Q: The target is arsenate reductase (glutaredoxin) from a Flavobacteriaceae bacterium: MLIYHNPRCRKSREALDYLNQLNIDLSIILYLSNPLNKKNIIDLLSKLKIKAIDLVRKNELLWKSDYSKKILNEDEVISIIIDNPKLIERPVIEYKETAVIARPIEKLYDFLKNIKP

The starting nanobody, numbered sequentially, is: QVQLQESGGGLVQPGGSLRLSCAASGSTSGIHIMGWYRQAPGKQRELVAAIDIFDVAYYADSVKGRFTISRDNAKNTVYLQMNSLKPEDTAVYYCTAYDFRRRVKYWGQGTQVTVSS

A: All structures and binding effects here are computed, not measured.

Q: Does mutating the nanobody with Ala50→Gln, Val56→Phe and Lys105→Gln improve binding?

A: No, predicted binding worsens. In the parent, the best design so far, Val56 rests against target Leu112, Lys113 and Pro117, while Lys105 hydrogen-bonds to target Gln21, which Ala50 grazes. Larger side chains may crowd these sites, but the mutant cannot be placed reliably.

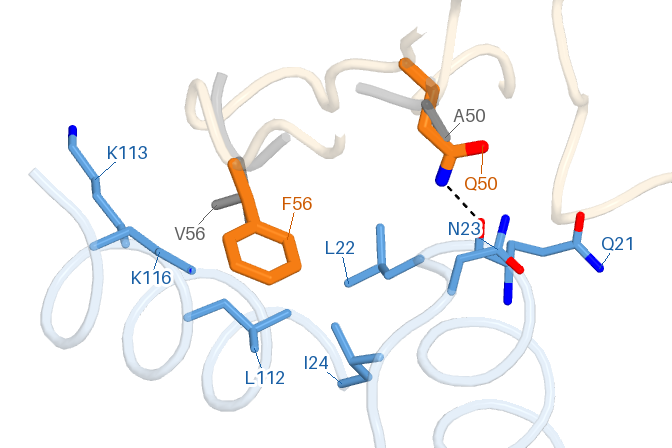
Val56→Phe and Ala50→Gln near target Gln21 and Leu112, with old side chains gray, new ones orange and target residues blue. The close-ups each come from a single predicted structure, whose polar contacts are dashed; some don't hold up in repeat predictions, and the text doesn't count them.

Q: How do Ile33→Met, Tyr58→Phe and Arg103→Leu change binding?

A: They sharply erode predicted binding. Parent Ile33 touches target Tyr18, Gln21 and Leu22, Tyr58 hydrogen-bonds to target Asn23, and Arg103 forms a salt bridge with target Asp17. Removing the hydroxyl and charge could cost both polar links, though the mutant's placement is uncertain.

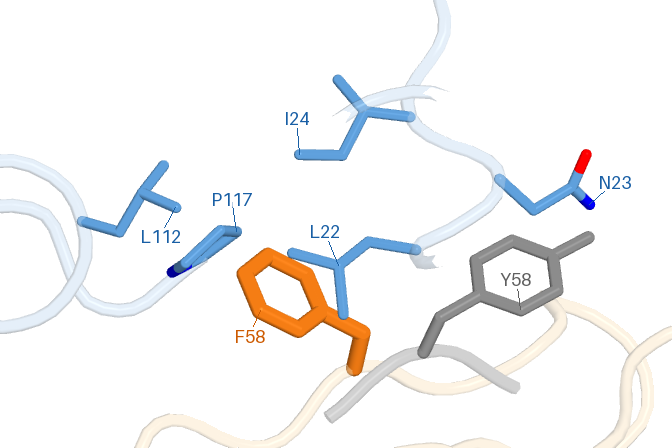
Tyr58→Phe beside target Leu22 and Asn23.

Q: Characterise the effect of Val56→Ile, Tyr98→Gly and Phe100→Tyr.

A: Unfavourable: modelled binding suffers greatly. In the parent's CDR3, Tyr98 meets target Gln21, and Phe100 meets target Glu14, Tyr18 and Ile105. No dependable complex emerges, but glycine removes a packing ring and may loosen the loop.

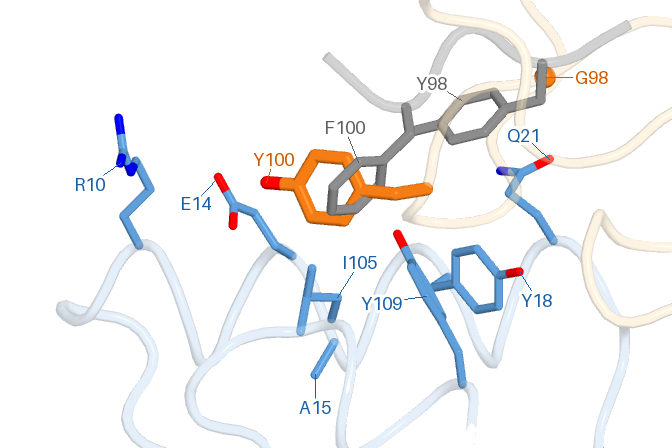
Phe100→Tyr and Tyr98→Gly overlaid on the parent's pose, near target Tyr18 and Gln21.

Q: True or false: His32→Gln, Phe54→Leu and Val104→Arg change binding very little.

A: False; predicted binding improves, and this mutant becomes the parent. Leu54 keeps phenylalanine's contacts with target Tyr109 and Lys113, suggesting a ring is unnecessary. Gln32 gives up histidine's contacts with target Tyr18 and Tyr109, and residue 104 has no steady partner either way. The hydrogen bond to target Tyr18 passes from binder Asp52 to the Ile53 backbone. No single mutation can take the credit.

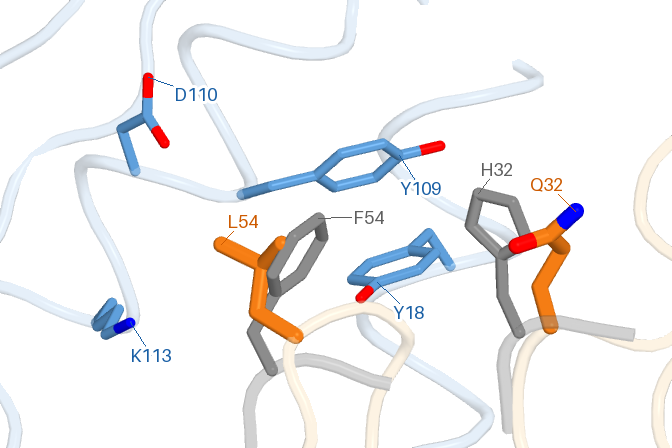
Phe54→Leu and His32→Gln near target Tyr18, Tyr109 and Lys113.

Q: Are Val56→Asp and Tyr58→Glu a gain-of-affinity pair?

A: No, predicted affinity drops steeply. Parent Val56 lies against target Lys113 and Lys116, and Tyr58 against target Leu22, Ile24 and Lys116. The mutant's geometry is unresolved, but burying carboxylates may cost more than the nearby lysines repay.

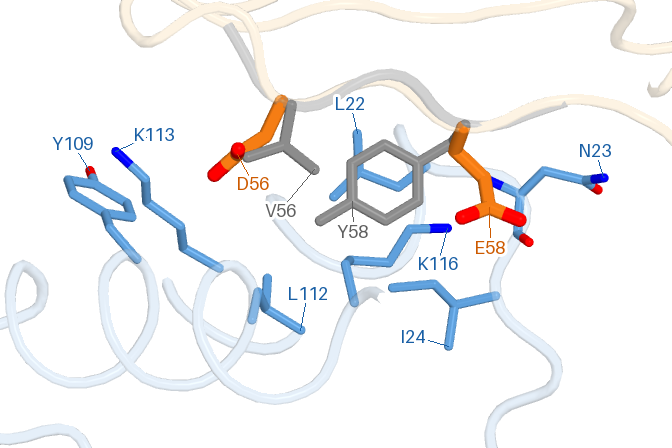
Tyr58→Glu and Val56→Asp overlaid on the parent's pose, near target Leu22 and Lys116.

Q: Do Asp52→Val and Tyr59→Asn improve binding?

A: No, computed binding is much worse. Parent Asp52 touches target Leu22, and Tyr59's backbone hydrogen-bonds to target Asn23. Both contacts could in principle survive, so without a trustworthy mutant structure the loss is unexplained.

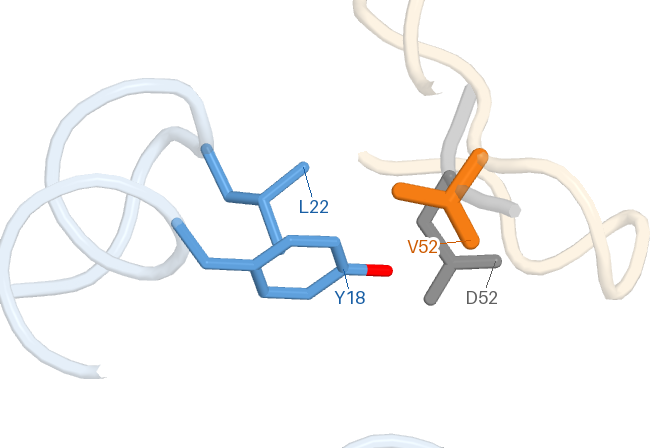
Asp52→Val overlaid on the parent's pose, beside target Tyr18 and Leu22.

Q: Briefly, how do Ala57→Ile, Tyr58→Lys and Tyr98→Trp change binding?

A: They severely erode predicted binding. Parent Ala57 grazes target Lys116, Tyr58 covers target Leu22, Ile24 and Lys116, and Tyr98 meets target Gln21. Added bulk at 57 or 98 might interfere, but no reliable arrangement shows which change matters.

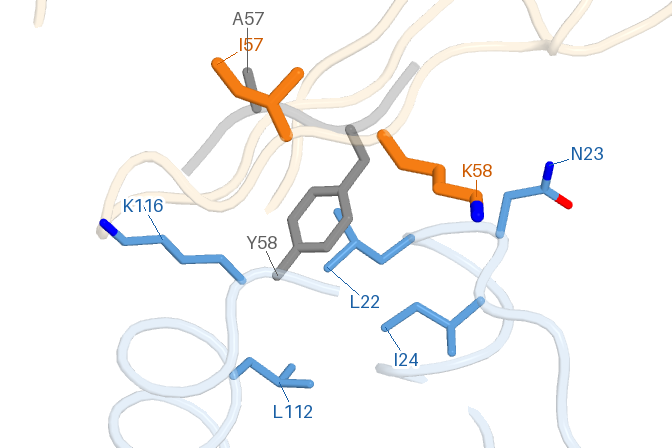
Tyr58→Lys and Ala57→Ile near target Leu22, Ile24 and Lys116.

Q: How would you characterise Ile53→Leu with Phe100→Tyr?

A: Very unfavourable: expected binding suffers heavily. Leu53 still touches target Tyr18 and Tyr109 but loses the backbone hydrogen bond to the former. Tyr100 abandons phenylalanine's packing against target Glu14 and Ile105, only brushing Tyr109; its hydroxyl may fit poorly there. Binder Asp52 also leaves target Leu22.

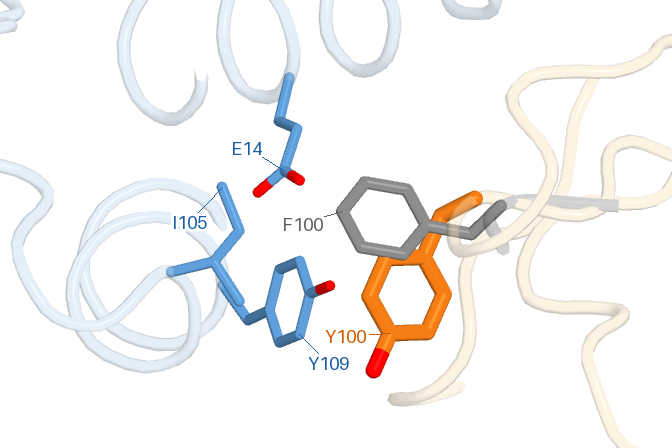
Phe100→Tyr with target Glu14, Ile105 and Tyr109.

Q: True or false: Ile33→Val, Leu54→Val and Tyr58→Gln make little difference.

A: False; predicted binding deteriorates greatly. Parent Ile33 contacts target Tyr18, Gln21 and Leu22, Leu54 reaches target Tyr109 and Lys113, and Tyr58 also covers target Leu22. Shrinking all three plausibly strips away hydrophobic packing, although the mutant has no convincing fit to inspect.

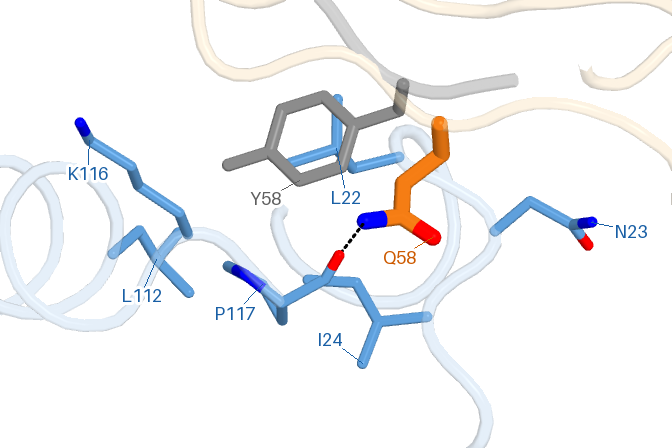
Tyr58→Gln near target Leu22, Ile24 and Lys116.

Q: Do Gln32→His and Phe100→Val bring a gain of affinity?

A: Yes, predicted affinity improves, and both carry forward. Restored His32 touches target Tyr109, where glutamine had no steady contact. Val100 trades target Glu14 and Ile105 for Tyr18, whose ring may suit a compact hydrophobic neighbour. Binder Asp52 takes back the hydrogen bond to target Tyr18 from Ile53, and Tyr58 regains its bond to target Asn23.

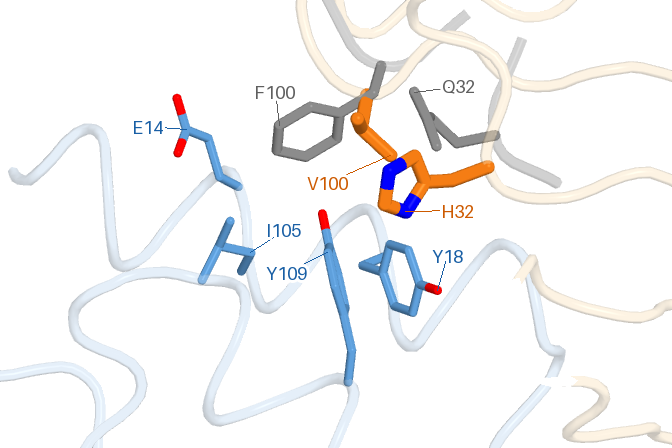
Phe100→Val and Gln32→His near target Tyr18 and Tyr109.

Q: Do Asp52→Glu, Tyr58→Arg and Tyr98→His improve binding?

A: No, modelled binding is far worse. The parent residues engage target Tyr18, Asn23 and Gln21 respectively, the first two through hydrogen bonds. Altered reach could disrupt those bonds, but the mutant's position is unclear.

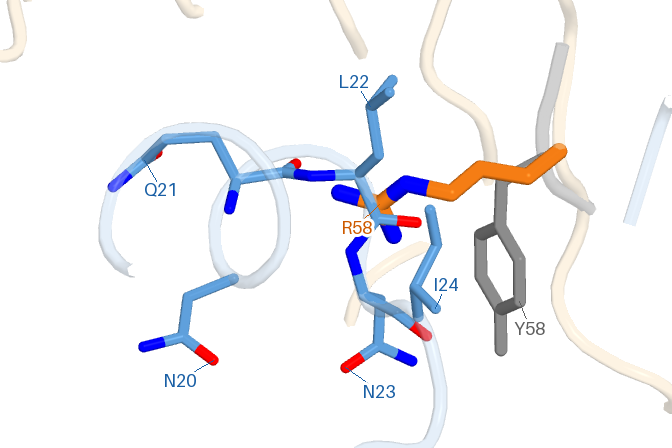
Tyr58→Arg overlaid on the parent's pose, near target Leu22 and Asn23.

Q: Explain how Tyr58→Thr and Tyr98→Leu change binding.

A: They erode predicted binding. Thr58 hydrogen-bonds to the backbone of target Leu22 instead of to Asn23, while Leu98 keeps contact with target Gln21. Binder Arg103 loses its salt bridge to target Asp17, which may outweigh new packing around target Leu22.

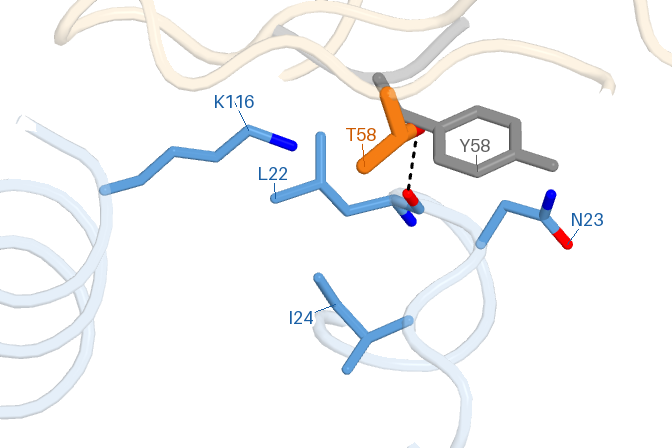
Tyr58→Thr beside target Leu22 and Asn23.

Q: Characterise the effect of Tyr58→Lys, Arg101→Asp and Arg104→Val.

A: Favourable: predicted binding improves, making this the parent. Lys58 leaves target Asn23 to lie along Leu22 and Ile24 and hydrogen-bond to the Pro117 backbone, a plausible fit for a hydrocarbon stem with an amine tip. Arg101 only grazed target Arg10, so aspartate might ease repulsion, though neither Asp101 nor Val104 makes steady contact. Lys58 also appears in an earlier, much poorer mutant, so context seems to matter.

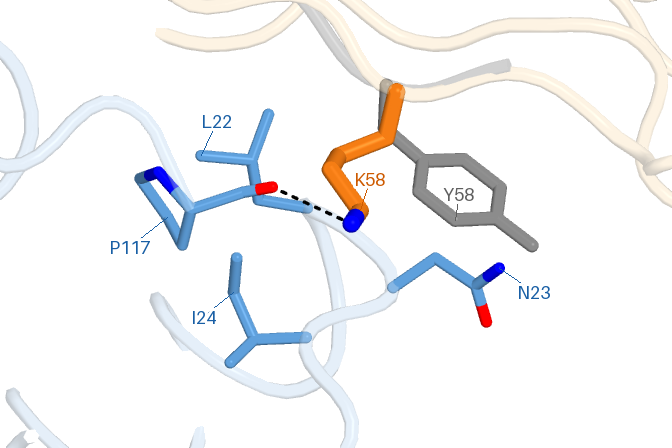
Tyr58→Lys with target Leu22, Ile24 and Pro117.

Q: True or false: Ile53→Leu, Ala57→Ile and Arg102→Leu change binding very little.

A: True, as predicted here, so the parent stays. Ile53 only brushes target Tyr18, and none of the replacements holds a steady contact. Binder Lys58 loses its bond to target Pro117, suggesting that bond is dispensable.

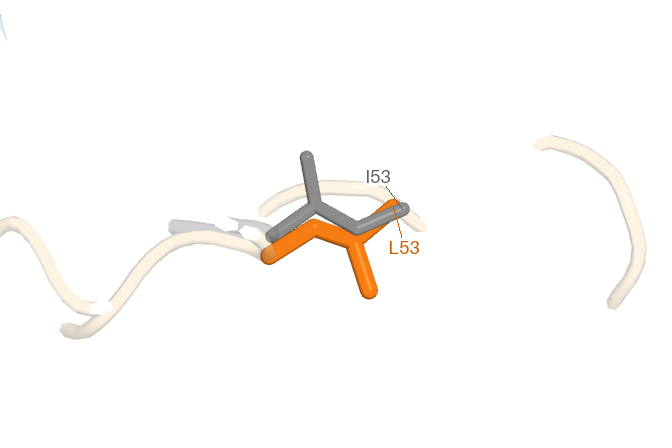
Ile53→Leu, with no target residue close enough to draw.

Q: Are Asp55→Gly and Arg102→Leu gain-of-affinity mutations?

A: No, predicted affinity is about the same, and the parent is kept. Neither position steadily touches the target before or after. Binder His32 loses a hydrogen bond to target Tyr109 at little apparent cost.

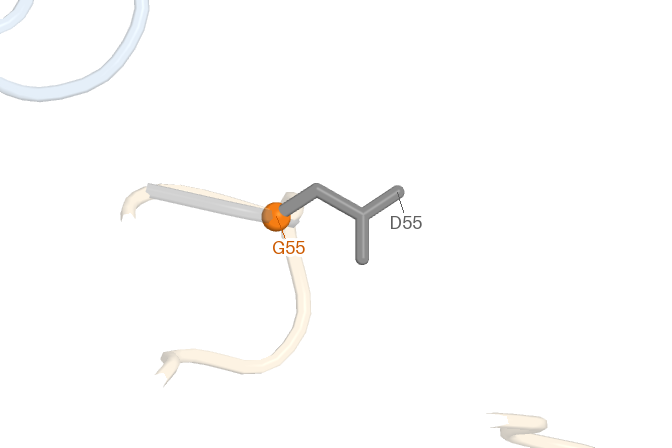
Asp55→Gly, with no target residue within drawing range.

Q: Do Ile51→Asp, Val56→Asp and Tyr98→Trp improve binding?

A: No, predicted binding is much weaker. Parent Ile51 grazes target Leu22, Val56 nestles among target Leu22, Leu112 and Lys113, and Tyr98 meets target Gln21. Charge probably suits the leucine patch poorly, though the mutant yields no credible complex.

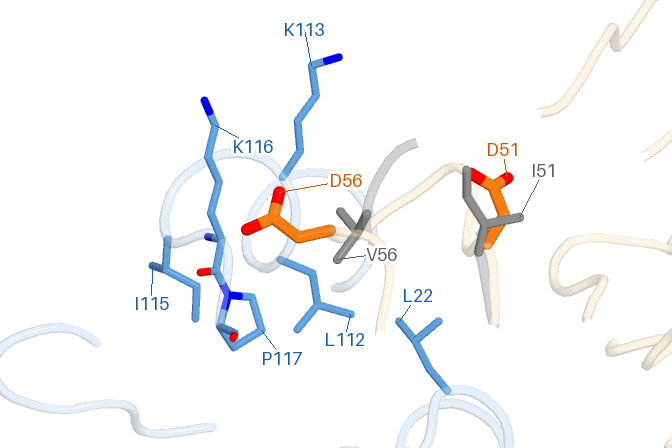
Val56→Asp and Ile51→Asp overlaid on the parent's pose, near target Leu22 and Leu112.

Q: Which design is best overall?

A: The one carrying Phe54→Leu, Tyr58→Lys, Phe100→Val and Arg101→Asp, predicted to bind far better than the start, with a confidently modelled interface: QVQLQESGGGLVQPGGSLRLSCAASGSTSGIHIMGWYRQAPGKQRELVAAIDILDVAKYADSVKGRFTISRDNAKNTVYLQMNSLKPEDTAVYYCTAYDVDRRVKYWGQGTQVTVSS

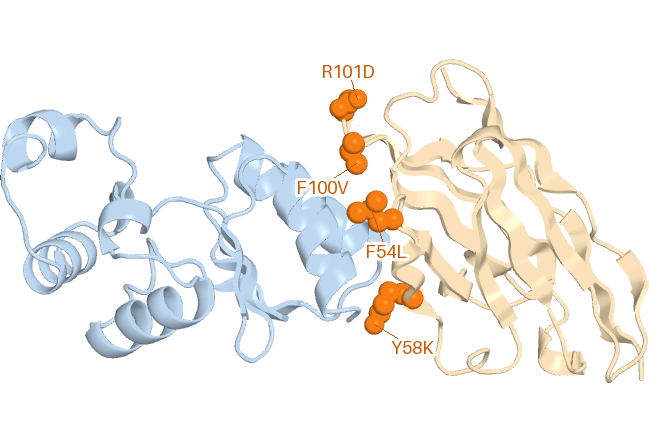
The final complex, with the target pale blue, the binder pale orange and side chains differing from the start as orange spheres.

Q: What does this target want from a binder?

A: The predictions favour compact hydrophobic side chains against its helices: binder Ile33 and Val100 on target Tyr18, Leu54 on target Tyr109 and Lys113, and Val56 on target Leu22 and Leu112. Binder position 58 suits tyrosine or, in the right context, lysine.

They also favour polar partners: binder His32 for target Tyr109, Asp52 for target Tyr18, Arg103 for target Asp17, and Lys105, alongside Tyr98's ring, for target Gln21.

They disfavour mutants with acids at binder positions 56 or 58, tyrosine at 100, or replacements for Asp52 or Tyr98. Because every mutation comes with others, these preferences remain inferences.